User: The surface the binder covers belongs to a NIPSNAP domain-containing protein from Pseudomonadota. What is it like?

Target: MTLDHRWLHGAAFAALVLVTTLANATAATPAPEVAEHDDGTRSASIQQLRIYRVHPGNEQAFHDRFRDHALRIMARHGFDVLATWETESEGLTEFAYLLEWPDTETMQARWADFMADEEWAAIKRETGQRHGRFVDGIEDRTLRPTPYSPRSRFLPAD

Starting design, an 83-residue minibinder: GSSSRFNNKYFEELLKQEKEMLKAEKILDKLIDEVYEQLDKSGSEEDKKEVLEVLKIVFKSLVEFEKIKKEFYQKLDKYSYKI

Backbone model:
């Protein structure tokens, strides 16, 4: 039986097209610009509220990953997680957690360190391959206490 | 404030791209295996040379794929904390 030359050239072409298509697709989706935060509240603690819309069917896997991995890696990078909650909105599970920061500059720096953590990156890839998508959306709000708030900070001053 | 969920559409697009990238990885792995099987079946030196040239192209494509994969995961990790 002679070698199938047409198939061989087809295989080479398919490999080149596949990689070129992926390269073009990823280049066409540029990341939004990262804006430098203007921190007019450097003299007072701020809080950060994050609300995740948990993908239906992955609630347990989400909680396992956050409890067993995210919390300790966040702690390694100096995050102060004050509380976590679960709630339901329009029939969907939402997960919320509250952070406290001395200022927005620290917040941005520690988030950058956390997102560069290679252990966390590997955990996200492995769990995403195993379970699929964990989060359908994230809300992130920087909170500044009002003058009449019963508390302006939750952690003791050093 | 805003009804925007902090650029969720961009993040969802990245996750979609991840799925396509993982599918492509499986296709490339299969192509390499199948081209390698042709090398084992080749009887003439001319046929072996042709299969080896195709294998070089597929391996070069795999190298470029690994670069794309690395850059993609760096982008995904860097961006997700801003949501």
């Amino acid at each position: 039986m002679t070698l199938d030359h047409r198939w061989l050239h087809g295989a080479a072409f398919a490999a080149l097209v596949l990689v070129t298509t992926l390269a073009n697709a990823t280049a066409a989706t540029p990341a939004p610009e990262v804006a430098e935060h203007d921190d007019g509240t450097r003299s007072a603690s701020i809080q950060q509220l994050r609300i995740y819309r948990v993908h239906p069917g992955n609630e347990q896997a989400f909680h396992d990953r956050f409890r067993d991995h995210a919390l300790r890696i966040m702690a390694r990078h100096g995050f102060d997680v004050l509380a976590t909650w679960e709630t339901e909105s329009e029939g969907l599970t939402e997960f919320a957690y509250l952070l406290e920061w001395p200022d927005t500059e620290t917040m941005q720096a520690r988030w950058a360190d956390f997102m560069a953590d290679e252990e966390w990156a590997a955990i996200k890839r492995e769990t995403g391959q195993r379970h699929g998508r964990f989060v359908d959306g994230i809300e992130d709000r920087t909170l500044r206490p009002t003058p009449y708030s019963p508390r302006s900070r939750f952690l003791p001053a050093d | 404030g805003s009804s925007s969920r902090f650029n969720n559409k961009y993040f969802e697009e990245l996750l979609k791209q991840e799925k396509e990238m993982l599918k492509a990885e499986k296709i490339l792995d299969k192509l390499i295996d199948e081209v390698y099987e042709q090398l084992d079946k080749s009887g003439s030196e001319e046929d072996k040379k042709e299969v080896l040239e195709v294998l070089k192209i597929v391996f070069k494509s795999l190298v470029e794929f690994e670069k794309i994969k690395k850059e993609f995961y760096q982008k995904l990790d860097k961006y997700s904390y801003k949501i």

Expert: It spans a largely hydrophobic N-terminal helix and a more polar region of strands, loops and helices. The starting design has no reliable placement on the target. All structures and binding changes here are computed predictions, not observations.

User: What does the binder variant Leu28→Ile + Phe72→Trp + Tyr73→Leu + Lys75→His do to predicted affinity?

Expert: It leaves it about the same, so the start remains the baseline. Position 28 is in the binder's second helix and the others are in its third. Neither design docks convincingly, leaving no contacts to compare.

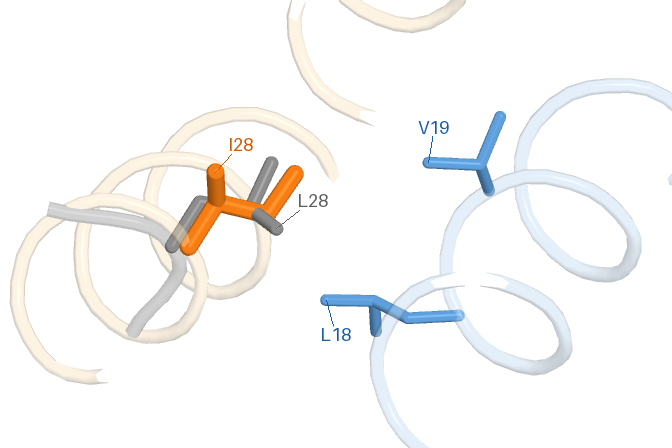
Leu28→Ile near target Leu18 and Val19, with the old binder overlaid on the new pose; old side chains are gray, new ones orange and target residues blue. Each close-up shows one of several predicted models, with close polar atoms joined by dashes; some don't hold up in repeat predictions, and the text doesn't count them.

User: Would Leu31→His + Ser61→Arg + Ser80→Glu be a gain or a loss?

Expert: A predicted loss, and it is dropped. These mutations make the second and third helices more polar, but the placement stays uncertain, so contacts cannot explain the result.

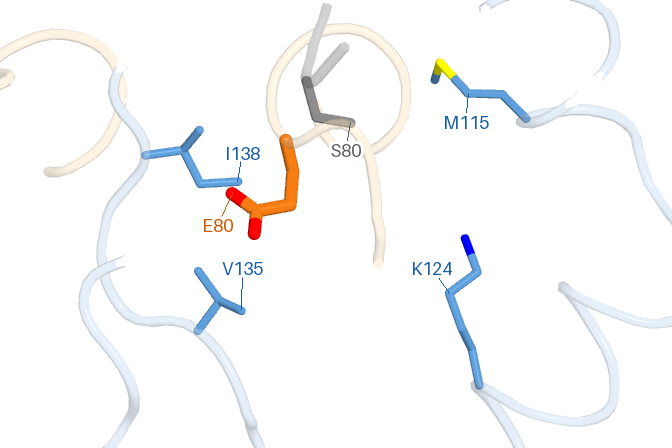
Ser80→Glu with target Met115, Lys124, Val135 and Ile138.

User: State how Ser3→Tyr + Lys70→Gly alters the interaction.

Expert: The modelled interaction is greatly enhanced, and this becomes the baseline. A definite pose emerges. Tyr3, in the first helix, makes no consistent contact, while Gly70, in the third, grazes target Arg125 and Gln129. Removing a long, positive side chain near an arginine may let the helix approach, though neither mutation is tested alone.

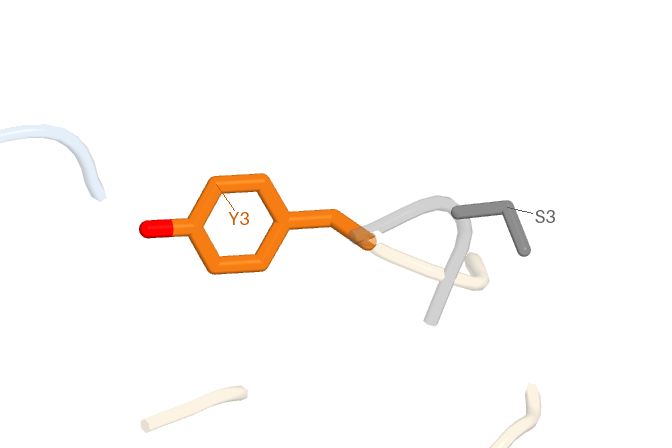
Ser3→Tyr, with no target residue close enough to draw.

User: What does Phe11→Tyr + Lys75→Gln + Lys78→Asp + Tyr81→Met do to affinity?

Expert: It raises predicted affinity, and all four carry forward. In the second helix, position 11 trades contact with target Asp136 for a hydrogen bond to Arg133. In the third, position 75 moves its hydrogen bond from the backbone of target Thr26 to that of Thr29. Asp78 stays against target Met115 and adds a salt bridge to Lys124, while Met81 hydrogen-bonds through its backbone to target Arg50, where tyrosine only rested. Shedding positive charge plausibly suits this basic region, but the credit is shared.

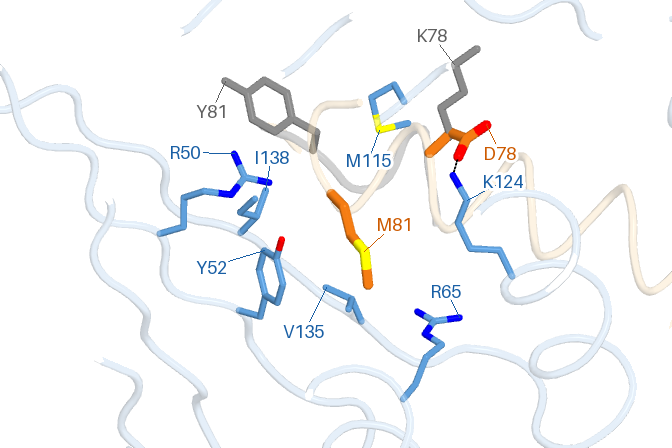
Tyr81→Met and Lys78→Asp with target Arg50, Tyr52, Met115 and Lys124.

User: Would Tyr11→Phe + Glu34→Lys be a gain or a loss?

Expert: Neither, as predicted, so the baseline stays. Without its hydroxyl, position 11 loses the bond to target Arg133 and only brushes Asp136, suggesting that bond is dispensable. Lys34, in the second helix, lies against target Trp7 as glutamate does.

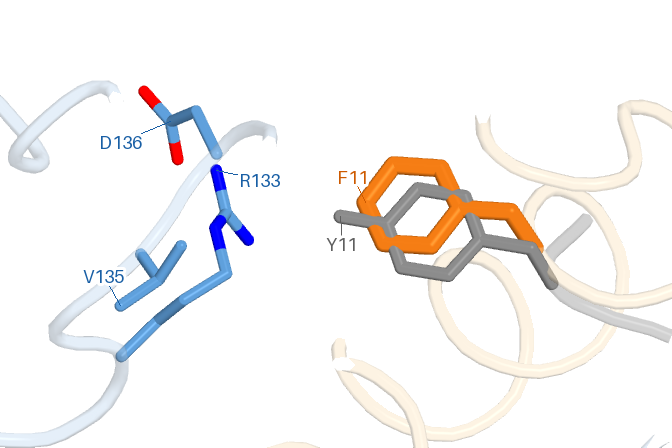
Tyr11→Phe with target Arg133, Val135 and Asp136.

User: State how Gly1→Ser + Phe6→Leu + Ser42→Thr + Lys82→Arg alters the interaction.

Expert: The computed interaction is essentially unaltered, and the baseline stands. In the first helix, Leu6 gives up phenylalanine's contact with target Asp136, Gly137 and Ile138. The rest are loop positions: Ser1 loses a faint touch on target Arg53, Thr42 keeps one on Leu3, and Arg82 leaves Val34 to skim Met115. These contacts seem to matter little here.

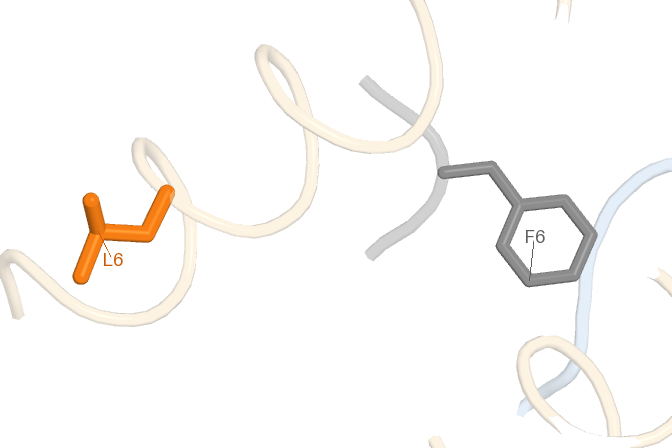
Phe6→Leu, with the old binder overlaid on the new pose and no target residue close enough to draw.

User: What does Tyr3→Gly + Phe6→His + Glu18→Asn + Ala24→Ile do to affinity?

Expert: It sharply reduces predicted affinity and is discarded. In the current baseline, Tyr3 lies against target Arg53 and the Gly137 to Glu139 stretch and hydrogen-bonds to Glu94. Glycine loses all that, and His6 also disengages. In the second helix, neutral Asn18 forfeits a salt bridge to target Arg133, while Ile24 keeps alanine's contacts with Leu18 and Leu22. Losing the aromatic packing and the charge pair together is a likely cause.

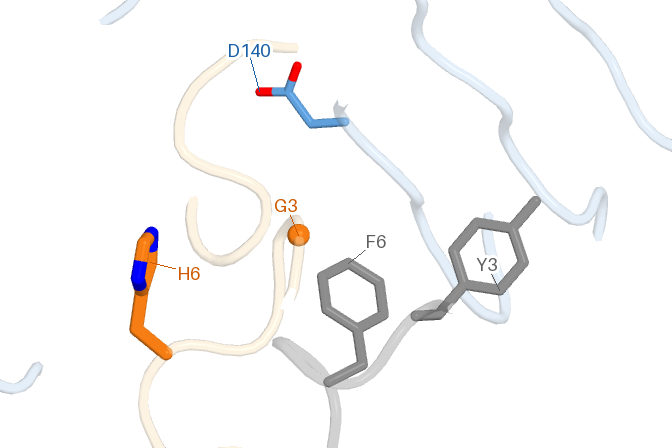
Tyr3→Gly and Phe6→His with target Asp140, the old binder overlaid on the new pose.

User: Would Leu31→Phe be a gain or a loss?

Expert: Neither in the predictions, so leucine stays. The ring shifts from target Ala11 and Ala15 to Ala14 and Ala15. Binder Gln38 gains target Leu8, but binder Ala24, Leu28 and Val58 lose contacts along the same target helix. The extra bulk seems to redistribute packing without improving it.

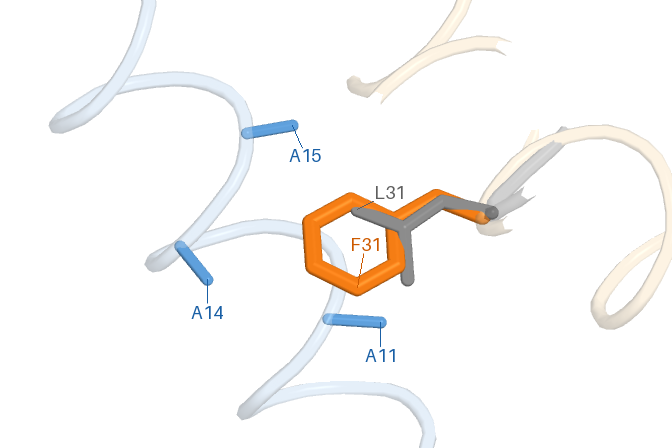
Leu31→Phe with target Ala11, Ala14 and Ala15.

User: State how Gly1→Gln + Tyr11→Leu + Leu28→Phe + Val51→Ala alters the interaction.

Expert: The predicted interaction is diminished, and the baseline holds. Phe28 reaches beyond target Ala15 to Leu18 and Val19, but Gln1 and Leu11 lose their target contacts. In the third helix, valine rests on target Leu3, whereas Ala51 only grazes Leu3 and Leu8. Thinner hydrophobic packing there may outweigh the ring's added reach.

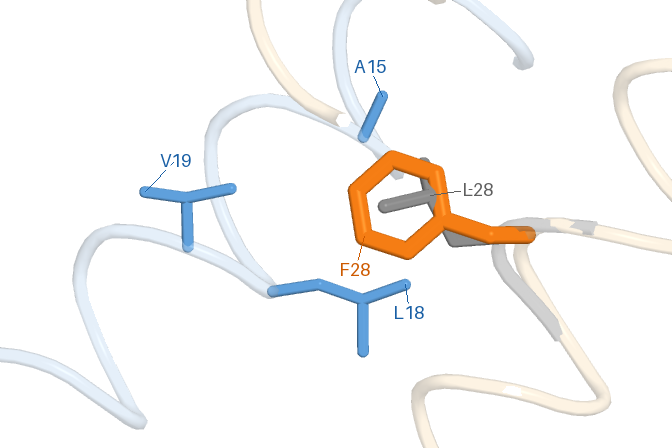
Leu28→Phe with target Ala15, Leu18 and Val19.

User: What does Ile27→Phe + Val51→Arg + Asp77→Asn + Lys82→Arg do to affinity?

Expert: It lowers predicted affinity steeply, so none is kept. Phe27, in the second helix, loses target Leu18, and Arg51 loses target Leu3. In the third helix, Asn77 reduces a salt bridge with target Arg65 to a hydrogen bond. Arg82 leaves target Val34 and just reaches Arg50. A charge facing leucines and a missing charge facing arginine are both plausible costs.

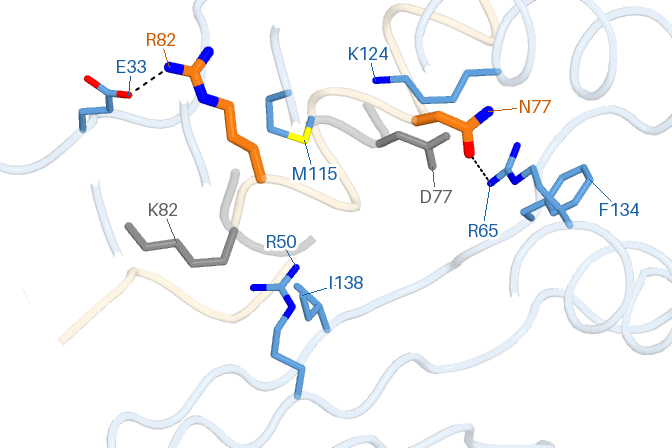
Asp77→Asn and Lys82→Arg with target Arg50, Arg65 and Lys124.

User: Would Gln38→Met + Asp47→Val + Gly70→Tyr be a gain or a loss?

Expert: A large predicted loss, leaving the baseline in place. Gln38 and Asp47, on the second and third helices, both contact target Leu3 in the baseline, but the variant has no dependable pose. Tyrosine at 70 may crowd target Arg125 and Gln129, although the other mutations cannot be cleared.

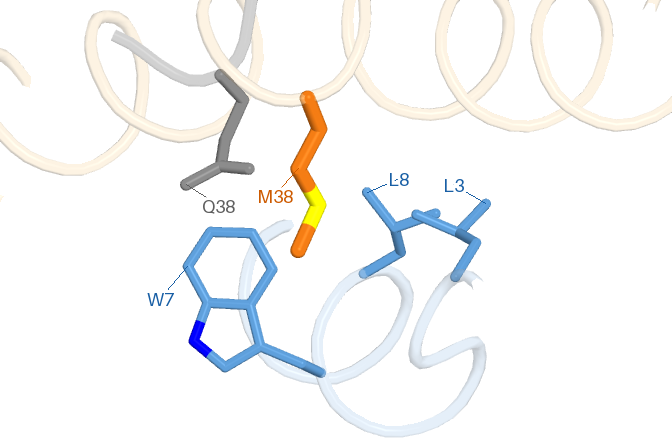
Gln38→Met with target Leu3, Trp7 and Leu8.

User: State how Glu50→Asp alters the interaction.

Expert: The modelled interaction is about unchanged, and glutamate stays. From the third helix, Glu50 hydrogen-bonds to target His5 and His9 and leans on Leu8. The shorter aspartate keeps only His5, which suggests that a carboxylate reaching this histidine is enough.

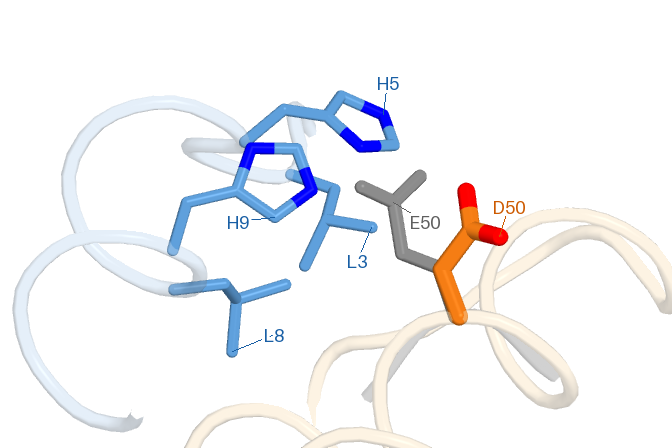
Glu50→Asp with target Leu3, His5, Leu8 and His9.

User: What does Glu34→Arg do to affinity?

Expert: It raises predicted affinity and joins the baseline. Both side chains lie against target Trp7. Arginine's flat guanidinium group may suit the indole ring better, which would fit the lack of gain in the earlier lysine variant. Distant contacts also shift: binder Met81 gains target Tyr52 and Phe62, and binder Tyr11 loses its bond to Arg133. The cause may therefore not be purely local.

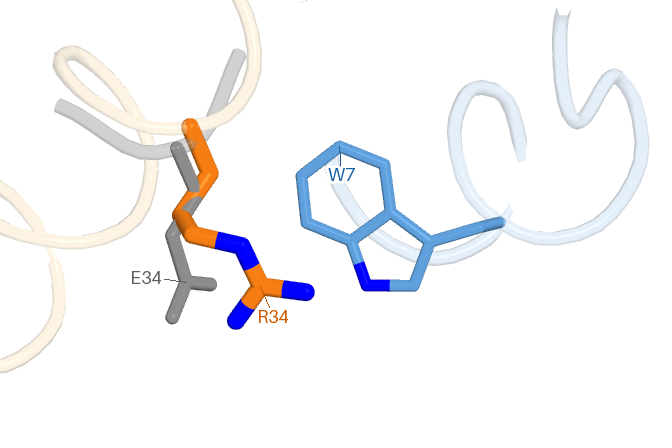
Glu34→Arg with target Trp7.

User: Would Gln38→Met + Lys82→Arg + Ile83→Pro be a gain or a loss?

Expert: A predicted gain, and this is the new baseline. Met38 adds target Trp7 to glutamine's contacts with Leu3 and Leu8, a natural setting for a flexible hydrophobic chain. At the binder's tail, Arg82 trades target Arg50 and Ile138 for Val34, and Pro83 trades Met74, Phe114 and Trp120 for Trp111. No single mutation earns the credit, but Met38 is evidently compatible with a good pose.

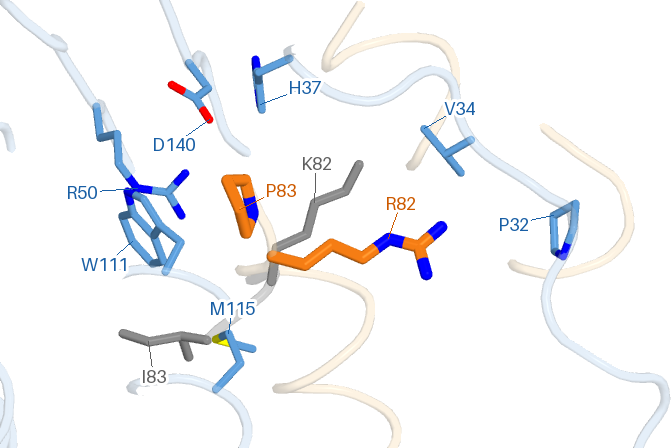
Ile83→Pro and Lys82→Arg with target Val34, Arg50 and Trp111, the old binder overlaid on the new pose.

User: State how Glu50→Leu + Gly70→Asn alters the interaction.

Expert: The predicted interaction is severely diminished, so the baseline stays. The binder no longer settles into a credible pose. Leucine cannot make glutamate's hydrogen bonds to target His5 and His9, and asparagine adds bulk near target Arg125 and Gln129. Either could be responsible, though both variants replacing Gly70 lose the pose.

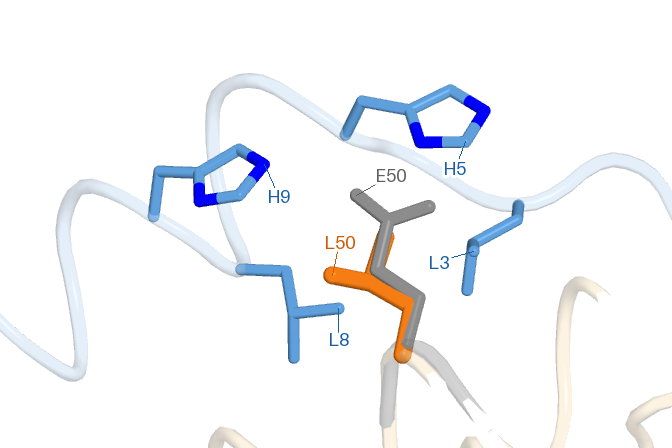
Glu50→Leu with target Leu3, His5, Leu8 and His9, the variant overlaid on the earlier design's pose.

User: What does Leu31→Ile + Glu66→Asp do to affinity?

Expert: It leaves predicted affinity about level and is not adopted. Ile31 loosens leucine's contact with target Trp7, Ala11 and Ala15. In the third helix, Asp66 still hydrogen-bonds to target Gln129, as Glu66 does through its backbone. Both conservative swaps appear tolerated.

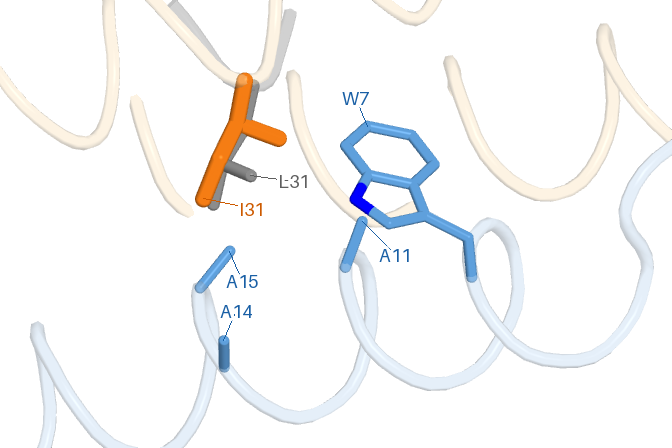
Leu31→Ile with target Trp7, Ala11, Ala14 and Ala15.

User: Would Ser2→Ala + Glu18→Asp + Ser80→Ala be a gain or a loss?

Expert: A predicted loss, and it is set aside. Ala2, in the first helix, gains contact with target Glu139, Asp18 keeps the salt bridge to Arg133, and Ala80 retains a light touch on Ile138 but not Val135. Binder Met38 also loses target Leu3. These small shifts do not clearly explain the decline.

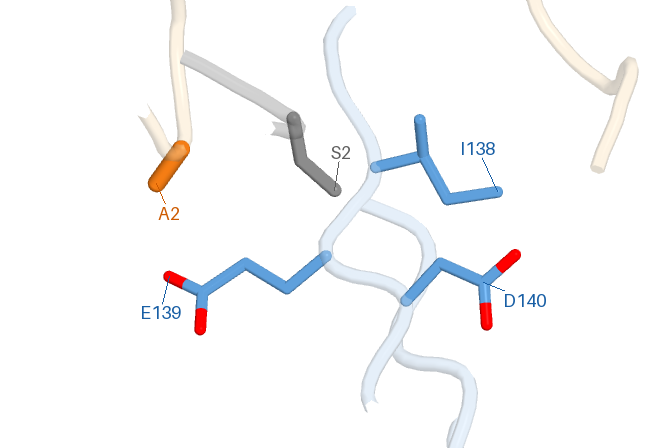
Ser2→Ala with target Ile138, Glu139 and Asp140.

User: State how Ala24→Ser + Val51→Ile alters the interaction.

Expert: The computed interaction is much the same, and the baseline is retained. Ser24 keeps target Leu18 but loses Leu22, while Ile51 keeps target Leu3 but loses Leu8. Similar size and partly preserved packing may explain the tolerance.

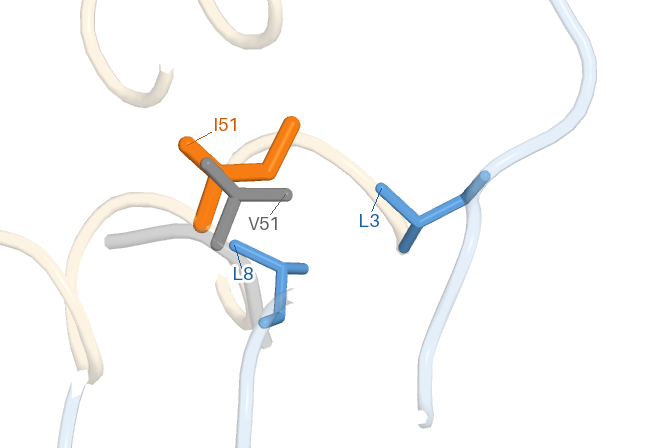
Val51→Ile with target Leu3 and Leu8.

User: Which design is best overall?

Expert: The baseline completed by Gln38→Met + Lys82→Arg + Ile83→Pro. It has a confidently modelled interface and is predicted to bind far better than the start.

Final design: GSYSRFNNKYYEELLKQEKEMLKAEKILDKLIDRVYEMLDKSGSEEDKKEVLEVLKIVFKSLVEFEKIKGEFYQQLDDYSMRP

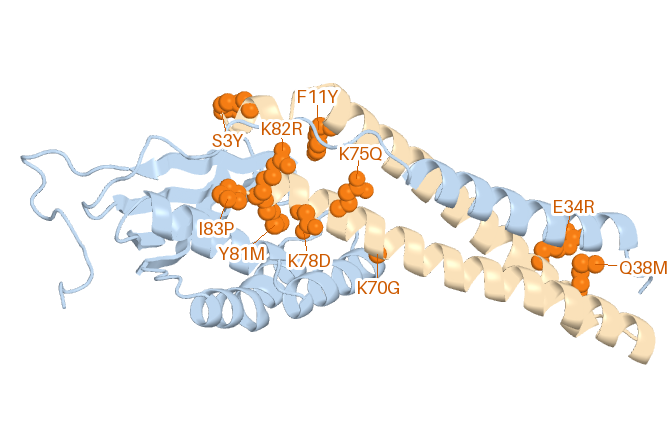
The whole final complex, with the target pale blue, the binder pale orange and side chains that differ from the start as orange spheres.

User: What does this target want from a binder?

Expert: Along the target's N-terminal helix, the predictions favor a hydrophobic face. Binder Ile27, Leu28, Leu31, Val35, Met38, Val51, Val54, Ile57 and Val58 cover the stretch from target Leu3 to Leu18, and larger aromatic side chains bring no evident advantage. Arg34 against target Trp7 is the only gain traced to a single mutation, and an acid at binder position 50 suits target His5.

Across the polar region, they favor acids facing the target's basic residues: binder Glu18 with Arg133, Asp77 with Arg65, and Asp78 with Lys124. Binder Gln74 hydrogen-bonds to target Arg125, the backbone of Met81 bonds to target Arg50, and glycine at 70 probably leaves room for a close approach.

The predictions argue against adding a side chain at binder position 70, putting alanine or arginine at 51, removing the charge at 18, 50 or 77, and stripping the aromatics from 3 and 6 together. Each warning comes from combined mutations, so each remains an inference.